Recognition of an RskA domain protein by an antibody Fv

The target is a protein from Cereibacter changlensis that contains an anti-sigma K factor RskA C-terminal domain. Its site combines strands bearing aliphatic side chains with loops rich in glycine, alanine and proline.

Target sequence: MAVEPRPAAPALTATLSATAEPLTFAASYDAATEELTVTHTAGPNPGADSSYELWVIVGAGAPASLGLIDAQTVTRNLPALTPGATLAVSREPLGGSPDGAPTEVLVSGVVTSS

Starting antibody Fv: VH: EVQLVESGGGLIQPGGSLRLSCVVSGFTIRKYLMSWIRQAPGKGLEWVSVIGDPPLIHYADSVKGRFTISRDSSQNTLYLQMNSLRAEDTAVYYCARLDPEKPAWGQGTLVTVSS VL: DIQMTQSPSPLSASVGDRVTITCQASQDIYKYLNWYQQKPGKAPKLLIHDATTLQAGVPSRFSGSGSGTDFTFTISSLQPEDIATYYCQQGSELQLTFGGGTKVEIK

This is the structural model for those sequences.
């Protein structure tokens, strides 16, 4: 009998969107593996001279980069994500934010228990 | 040196409007989430609103629809437009960066809503 | 909204006493709990962030503990200058909330 990694807690999810914005992403988080998966679900890819970058914001803290979204689905190790955190995607120059802060946030969503 | 200086408080009748300003020096407000917090006389702290880039704008339920947070990055200034003021809006209003790695608060400006 | 329930309020203690203030969140906020000190006529001052991390320059008699939903703030030996109101604040979501406050008085 194979033992799968355990979903010990409810999965955490977020839908990253904004009013009248065609761009959306779906996020899911597995607390047991501490992995965040983000999927580009609708809207355009970034232009040839730009990037989408993923950020986590805890409370009113500074946004912390989780790297570029350079595929339809990306997975990132993220310790200790909790309900109430905010995920956001920004448009950036090629290669990402030049100064460690988002240049233009396009969409965001709050992490909730599913 | 970080400074946040609120202004625009005063006495206003119920139903009136005020705009609070918070002039910031020592950091660029566009790079941070900025908040308004209020404290009624003798009462606890109440978060009012936060602003980042547009999808990152939120309000407390008690002020939603009446208050509008905004910022002018060229003047490094945070604003709170308060409309349809009520007696329960009477408070000292603080602007703040609530980032726990870099906390910063203004001195507050008093808003009194009274007949 | 995440509700923050803080107790006791108020609290009286003697100089040198160990003071304990508790804070309970209505949902799991992991370690994202901050403690503020406010003296009359002054803006709040952050003492502790992420439940246990002291801000620079904060005396070591201040400490915090807890995770999840239950948090504790402790002054190991109360000093006269510690007379203030103390607030917990959840730092998990953008829609921030504060506890009701605990006014600490010398008796």
């Amino acid at each position: 009998m194979a033992v799968e990694p355990r979903p010990a807690a409810p999965a955490l999810t977020a839908t990253l969107s904004a009013t009248a914005e065609p761009l959306t992403f779906a996020a899911s988080y597995d607390a047991a593996t501490e992995e965040l998966t983000v999927t580009h679900t609708a809207g355009p890819n970034p232009g040839a001279d730009s990037s989408y970058e993923l950020w986590v914001i805890v409370g009113a803290g500074a946004p912390a980069s989780l790297g570029l979204i350079d595929a339809q689905t990306v997975t990132r190790n993220l310790p200790a994500l909790t309900p109430g955190a905010t995920l956001a995607v920004s448009r950036e120059p090629l290669g990402g934010s030049p100064d460690g802060a988002p240049t233009e946030v396009l969409v965001s969503g709050v992490v909730t228990s599913s | 040196e970080v400074q946040l200086v609120e202004s625009g408080g005063g006495l206003i009748q119920p139903g009136g409007s005020l705009r609070l300003s918070c002039v910031v020096s020592g950091f660029t407000i566009r790079k941070y989430l900025m908040s308004w917090i209020r404290q009624a006389p003798g009462k606890g702290l109440e978060w009012v609103s936060v602003i980042g880039d547009p999808p990152l704008i939120h309000y407390a339920d008690s002020v939603k629809g009446r208050f509008t947070i905004s910022r002018d990055s060229s003047q490094n200034t945070l604003y709170l437009q308060m409309n349809s003021l009520r007696a329960e809006d009477t408070a000292v209003y603080y602007c703040a960066r609530l980032d726990p790695e870099k906390p910063a608060w203004g001195q507050g400006t008093l808003v009194t809503v009274s007949s | 909204d995440i509700q923050m329930t803080q107790s006791p309020s108020p609290l009286s203690a003697s100089v040198g006493d160990r003071v304990t203030i508790t804070c309970q969140a209505s949902q799991d906020i992991y370690k994202y709990l901050n403690w503020y000190q406010q003296k009359p006529g002054k803006a709040p001052k952050l003492l502790i962030h992420d439940a246990t991390t002291l801000q620079a320059g904060v005396p070591s008699r201040f400490s915090g503990s807890g995770s999840g939903t239950d948090f504790t703030f402790t002054i190991s030996s109360l000093q006269p200058e510690d007379i203030a109101t103390y607030y917990c604040q959840q730092g998990s979501e953008l829609q921030l909330t504060f506890g009701g406050g605990t006014k600490v008085e010398i008796k």

Numbering is sequential along each chain, and antibody residues are marked heavy or light. All structures and outcomes here are computed, so experiments might show otherwise.

In the starting model, heavy CDR-H2 lies against the strands carrying target I57 and V105, while CDR-H3 and CDR-L3 form backbone hydrogen bonds with the loop at target G59 and A60. Each candidate is compared with the parent sequence, the best design at that point, and a change is kept only where stated.

1. Heavy D99Y replaces a CDR-H3 aspartate that touches target G61 and shares a backbone hydrogen bond with target A60. The candidate's affinity is estimated to be close to that of the parent sequence. The tyrosine hydrogen-bonds to target N45 and contacts target Q72, but in a different pose, so the result says little about tyrosine in the original setting.

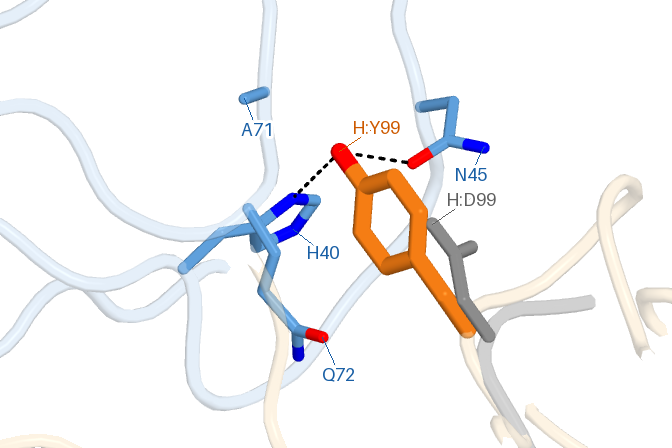
Heavy D99Y near target N45 and Q72, with the old binder laid onto the new pose, the old side chain gray, the new one orange and target residues blue. The close-ups each come from a single predicted structure, whose polar contacts are dashed; the text goes by what most predictions agree on, which may be fewer bonds.

2. Light E93I changes a CDR-L3 glutamate resting against target G84. The change is predicted to stabilize binding, and it enters the parent sequence. Isoleucine keeps that contact, and a nonpolar group probably suits a glycine surface better than a charge that must shed water. The gain comes despite the loss of a backbone hydrogen bond from light S92 to target G59 and of some CDR-H2 packing on target V105 and V107.

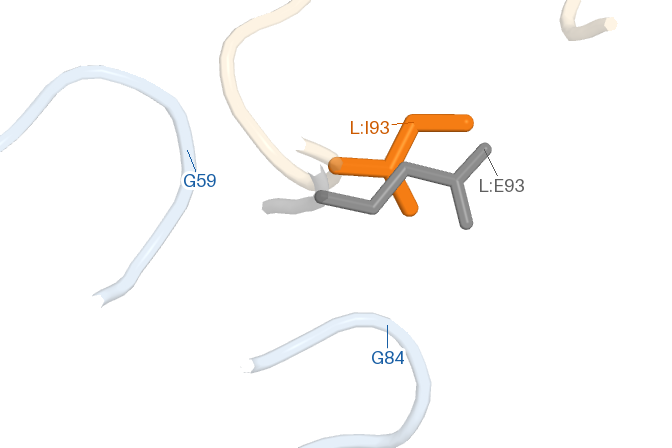
Light E93I beside target G59 and G84.

3. Heavy L56N puts an amide in place of a CDR-H2 leucine that grazes target I57, T86 and S108. Judged against the parent sequence, the modelled hold is far looser. Asparagine retains only a faint contact with target T86. Light as its contacts are, the leucine may shield a partly nonpolar strand surface that a polar group covers poorly.

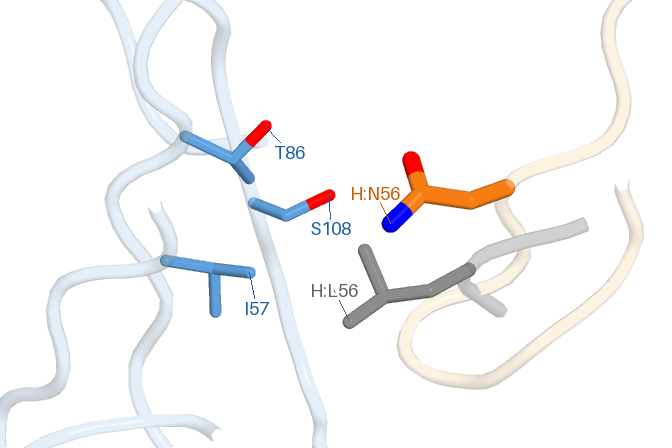
Heavy L56N with target I57, T86 and S108.

4. Light Y32Q removes a CDR-L1 ring that lies against target V58. Estimated affinity is lower than that of the parent sequence. Glutamine hydrogen-bonds to target T82, but the valine contact disappears and light I93 loses its packing with target G84. The new bond apparently does not repay the lost nonpolar contact.

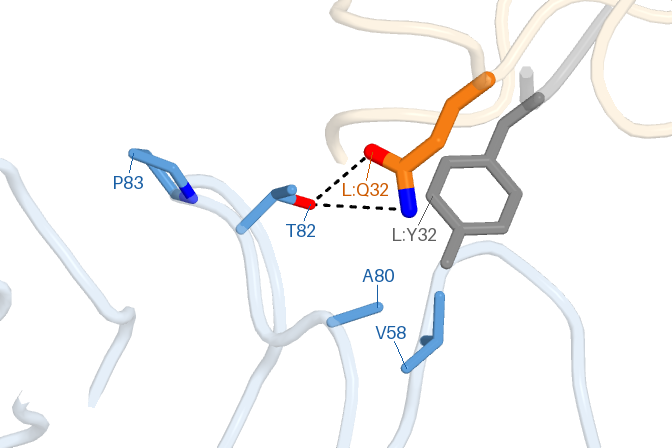
Light Y32Q among target V58, A80, T82 and P83.

5. Light Y30M exchanges another CDR-L1 tyrosine, which covers target T82 and P83. The predicted effect on binding is strongly destabilizing. Methionine reaches only the threonine, and a new salt bridge from heavy K31 to target D99 does not compensate. Aromatic rings often stack well on proline, which may be what is missed here.

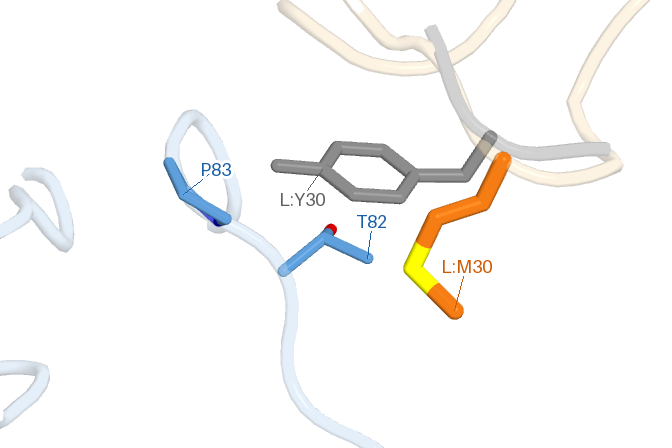
Light Y30M beside target T82 and P83.

6. Heavy L98F enlarges a CDR-H3 leucine that only brushes target A60. The computed hold is much looser than that of the parent sequence. The complex cannot be placed reliably, so the new contacts are unknown, and crowding by the ring is only a possibility.

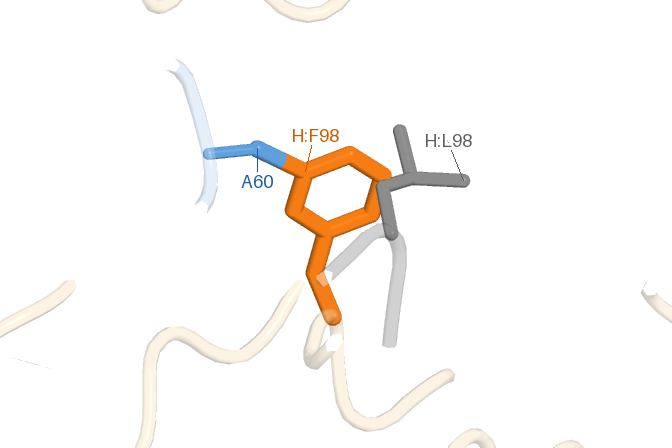
Heavy L98F with target A60.

7. Light Y32S puts a small polar residue in place of the tyrosine on target V58. Affinity is estimated to fall far below that of the parent sequence. No dependable pose emerges, but together with the glutamine result this suggests that the position needs a broad packing surface.

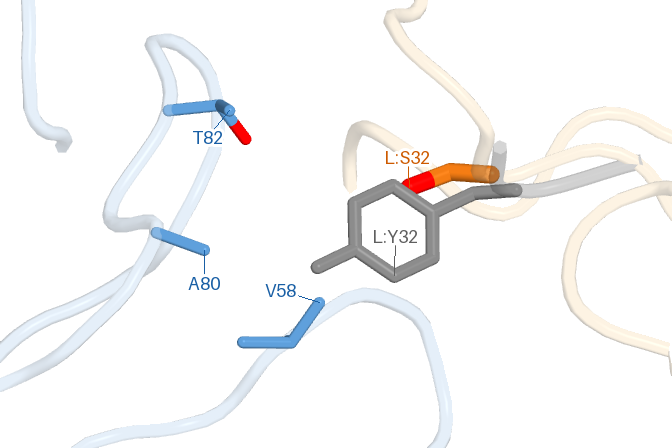
Light Y32S with target V58, A80 and T82.

8. Light Y30L substitutes a branched aliphatic side chain for the ring over target T82 and P83. The change is computed to destabilize binding. Like methionine, leucine keeps the threonine and loses the proline, so hydrophobicity alone seems insufficient. Elsewhere, heavy K31 leaves target A101 and takes over from heavy R30 in the salt bridge to target D99.

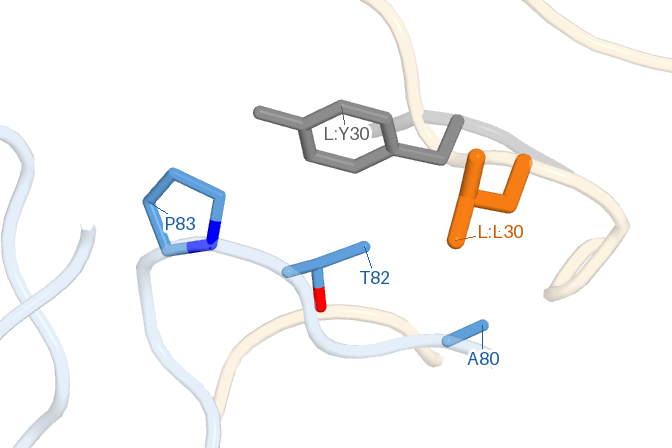
Light Y30L near target A80, T82 and P83.

9. Light L96M alters a CDR-L3 leucine that sits against target A60 in the parent sequence. The predicted hold is looser. Methionine touches the same alanine, so the contacts do not explain the loss, though a more flexible chain may cost more to immobilize.

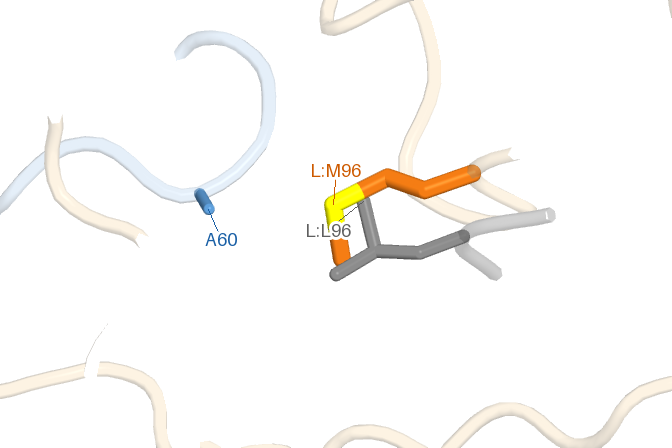
Light L96M beside target A60.

10. Heavy L98Y introduces a phenol ring at the CDR-H3 leucine that skims target A60. Estimated affinity is far lower than that of the parent sequence. As with phenylalanine, the pose is uncertain. The shared outcome points to ring size or shape, more than the hydroxyl, as the likely difficulty.

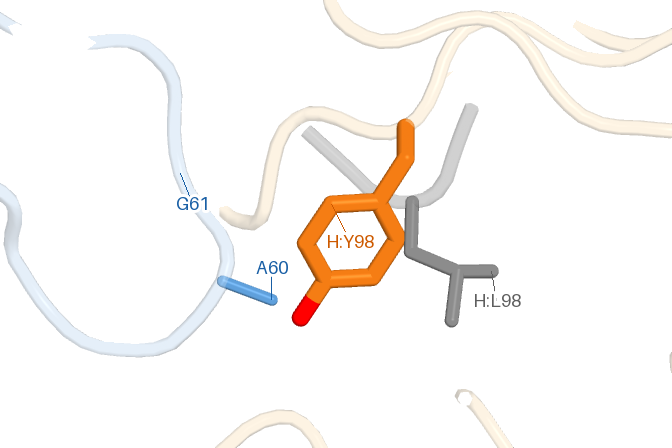
Heavy L98Y with target A60 and G61.

11. Heavy R30Y replaces a CDR-H1 arginine that forms a salt bridge with target D99 and a hydrogen bond to the backbone of target P102. The predicted effect is destabilizing. Tyrosine finds no steady partner on the target. Heavy K31 picks up the salt bridge, but seemingly cannot make up for both of the arginine's interactions.

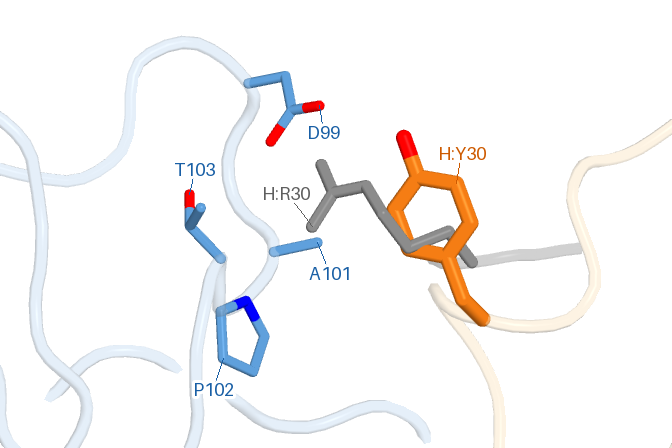
Heavy R30Y near target D99, A101, P102 and T103.

12. Heavy P55V changes a CDR-H2 proline in marginal contact with target V105 and S108. The modelled hold is firmer, and this candidate becomes the parent sequence. The new valine settles against target V105, probably because its branched side chain reaches nonpolar surface that the proline ring only approaches.

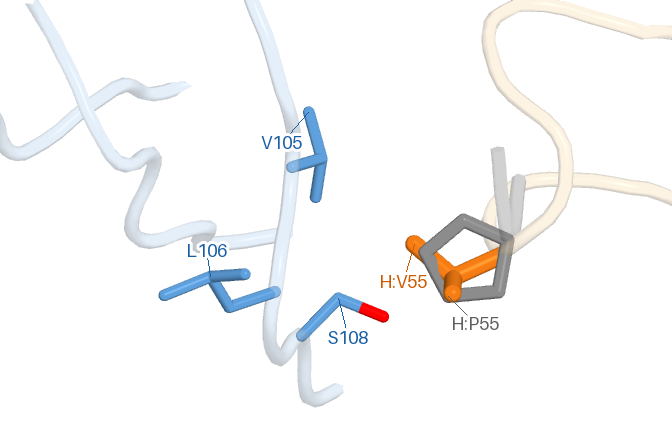
Heavy P55V with target V105, L106 and S108.

13. Light L96F makes the leucine on target A60 aromatic. Affinity is estimated to be about that of the parent sequence, which stays as it is. Phenylalanine keeps the alanine contact, heavy L56 gains packing with target V105, and light Y32 hydrogen-bonds to target T82. Heavy L33, however, loses target I57 and P63, and these shifts may cancel.

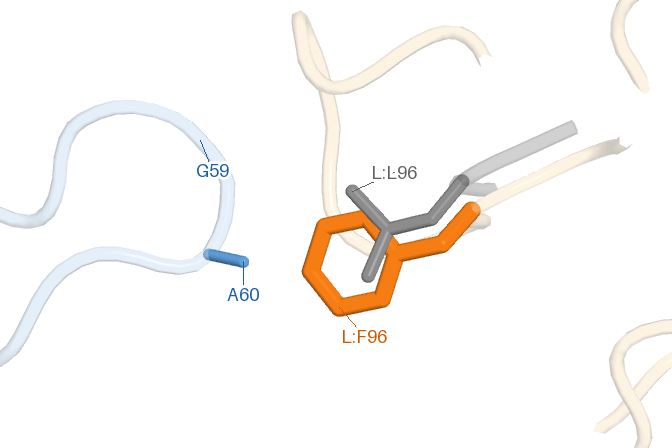
Light L96F beside target G59 and A60.

14. Heavy Y32W enlarges a CDR-H1 ring that rests on target A62. The change is predicted to destabilize binding. Tryptophan keeps that contact, heavy V55 and L56 gain packing with target L106 and V105 respectively, and heavy D99 hydrogen-bonds to the backbone of target A62. These added contacts leave the loss unexplained.

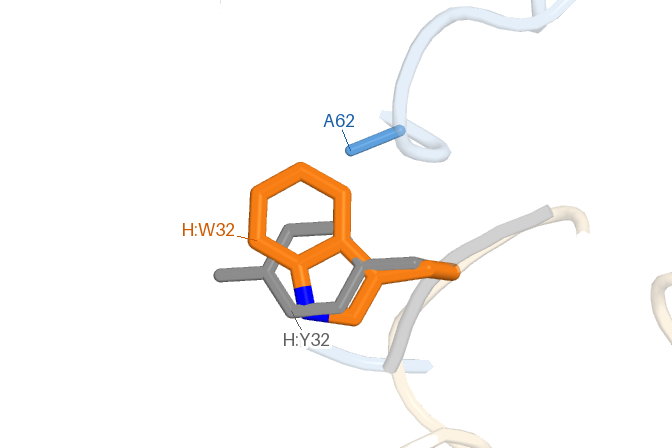
Heavy Y32W with target A62.

15. Light L94N places a polar residue where a CDR-L3 leucine meets target G59. Judged against the parent sequence, the computed hold is looser. Asparagine merely grazes target V110, and heavy L33 loses target P63. Reduced nonpolar cover around the target G59 loop is a plausible cause.

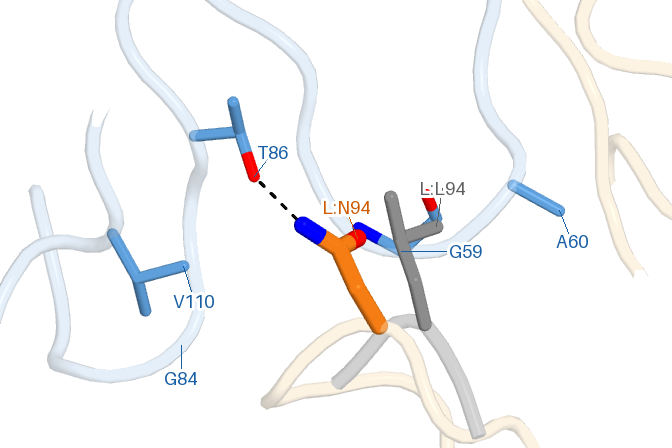
Light L94N among target G59, A60, G84, T86 and V110.

16. Light Y30L recurs, now in a parent sequence carrying heavy P55V, where the tyrosine still spans target T82 and P83. Estimated affinity is far lower. Leucine again contacts only the threonine, which strengthens the inference that the ring's reach to the proline matters.

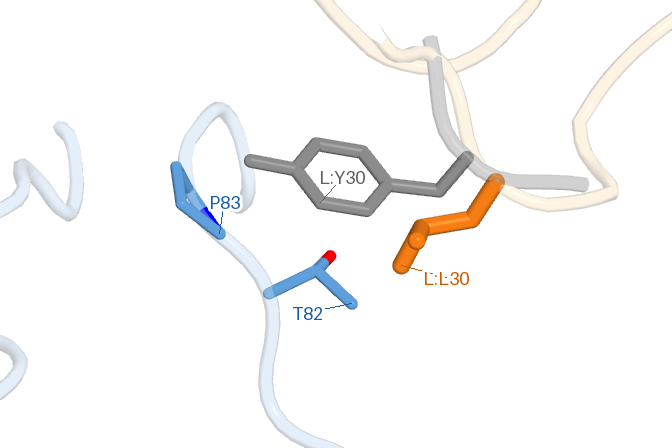
Light Y30L beside target T82 and P83.

17. Heavy L56H replaces the CDR-H2 leucine, which now lightly touches target I57, T86, V105 and S108. The modelled effect on binding is destabilizing. Histidine lies against target T86 alone. As with asparagine, a polar group appears to be a poor substitute for diffuse nonpolar contact across the strands.

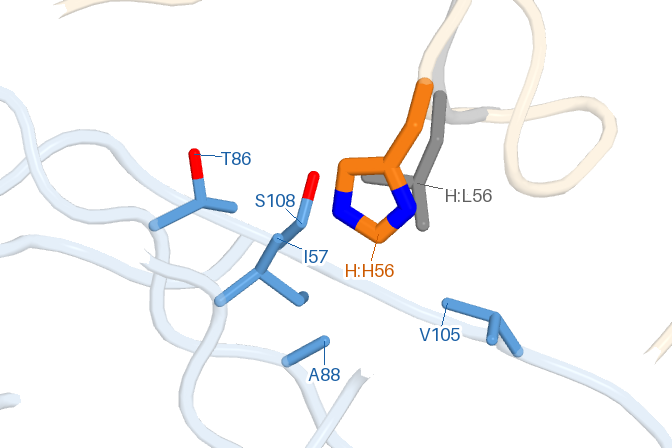
Heavy L56H among target I57, T86, A88, V105 and S108.

18. Heavy G52F adds a side chain at a CDR-H2 glycine that has no steady target contact. The predicted hold is far firmer than that of the parent sequence, and the change is kept. The ring nestles against target P63, P102 and V105, probably filling a vacant nonpolar hollow. Its neighbours also engage more fully, heavy V55 with target A18 and V107, and heavy L56 with target V105.

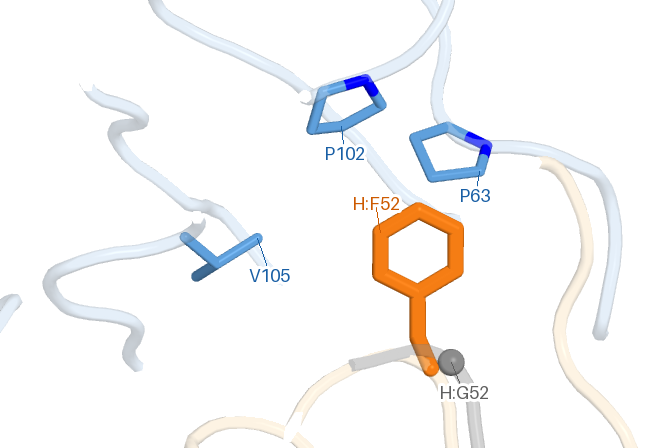
Heavy G52F with target P63, P102 and V105.

The best design combines heavy G52F/P55V with light E93I. It is predicted to bind far better than the starting antibody, and its interface is modelled with confidence.

Final sequence: VH: EVQLVESGGGLIQPGGSLRLSCVVSGFTIRKYLMSWIRQAPGKGLEWVSVIFDPVLIHYADSVKGRFTISRDSSQNTLYLQMNSLRAEDTAVYYCARLDPEKPAWGQGTLVTVSS VL: DIQMTQSPSPLSASVGDRVTITCQASQDIYKYLNWYQQKPGKAPKLLIHDATTLQAGVPSRFSGSGSGTDFTFTISSLQPEDIATYYCQQGSILQLTFGGGTKVEIK

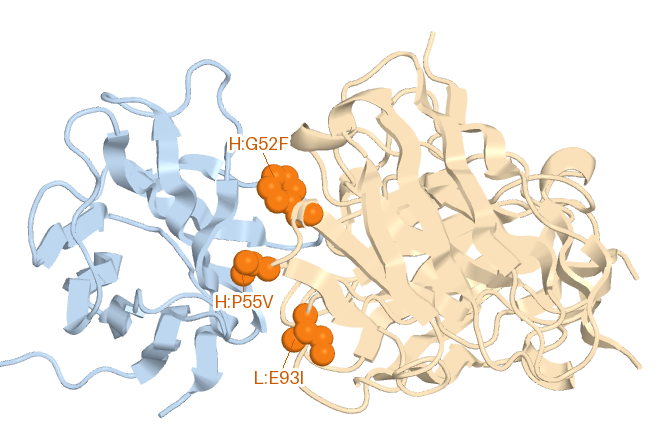
The whole final complex, with the target pale blue, the antibody pale orange and the side chains that differ from the start as orange spheres.

For this target, the predictions favor nonpolar cover around target V105: phenylalanine at heavy 52, reaching target P63 and P102, with valine at heavy 55 and leucine at heavy 56. They also favor tyrosines at light 30 and 32, over target T82, P83 and V58, and isoleucine at light 93 against target G84. Arginine at heavy 30 supplies a complementary charge for target D99. The target loop from G59 to A62 takes backbone hydrogen bonds from light G91 and heavy D99, and is suited by tyrosine at heavy 32, leucine at light 94, and leucine or phenylalanine at light 96.

The predictions disfavor polar residues at heavy 56 or light 94, loss of either CDR-L1 ring, aromatics at heavy 98, tryptophan at heavy 32 and methionine at light 96. Added bulk is favored where nonpolar target surface appears to lie uncovered, and brings no predicted gain where an existing side chain already meets the small residues of that loop.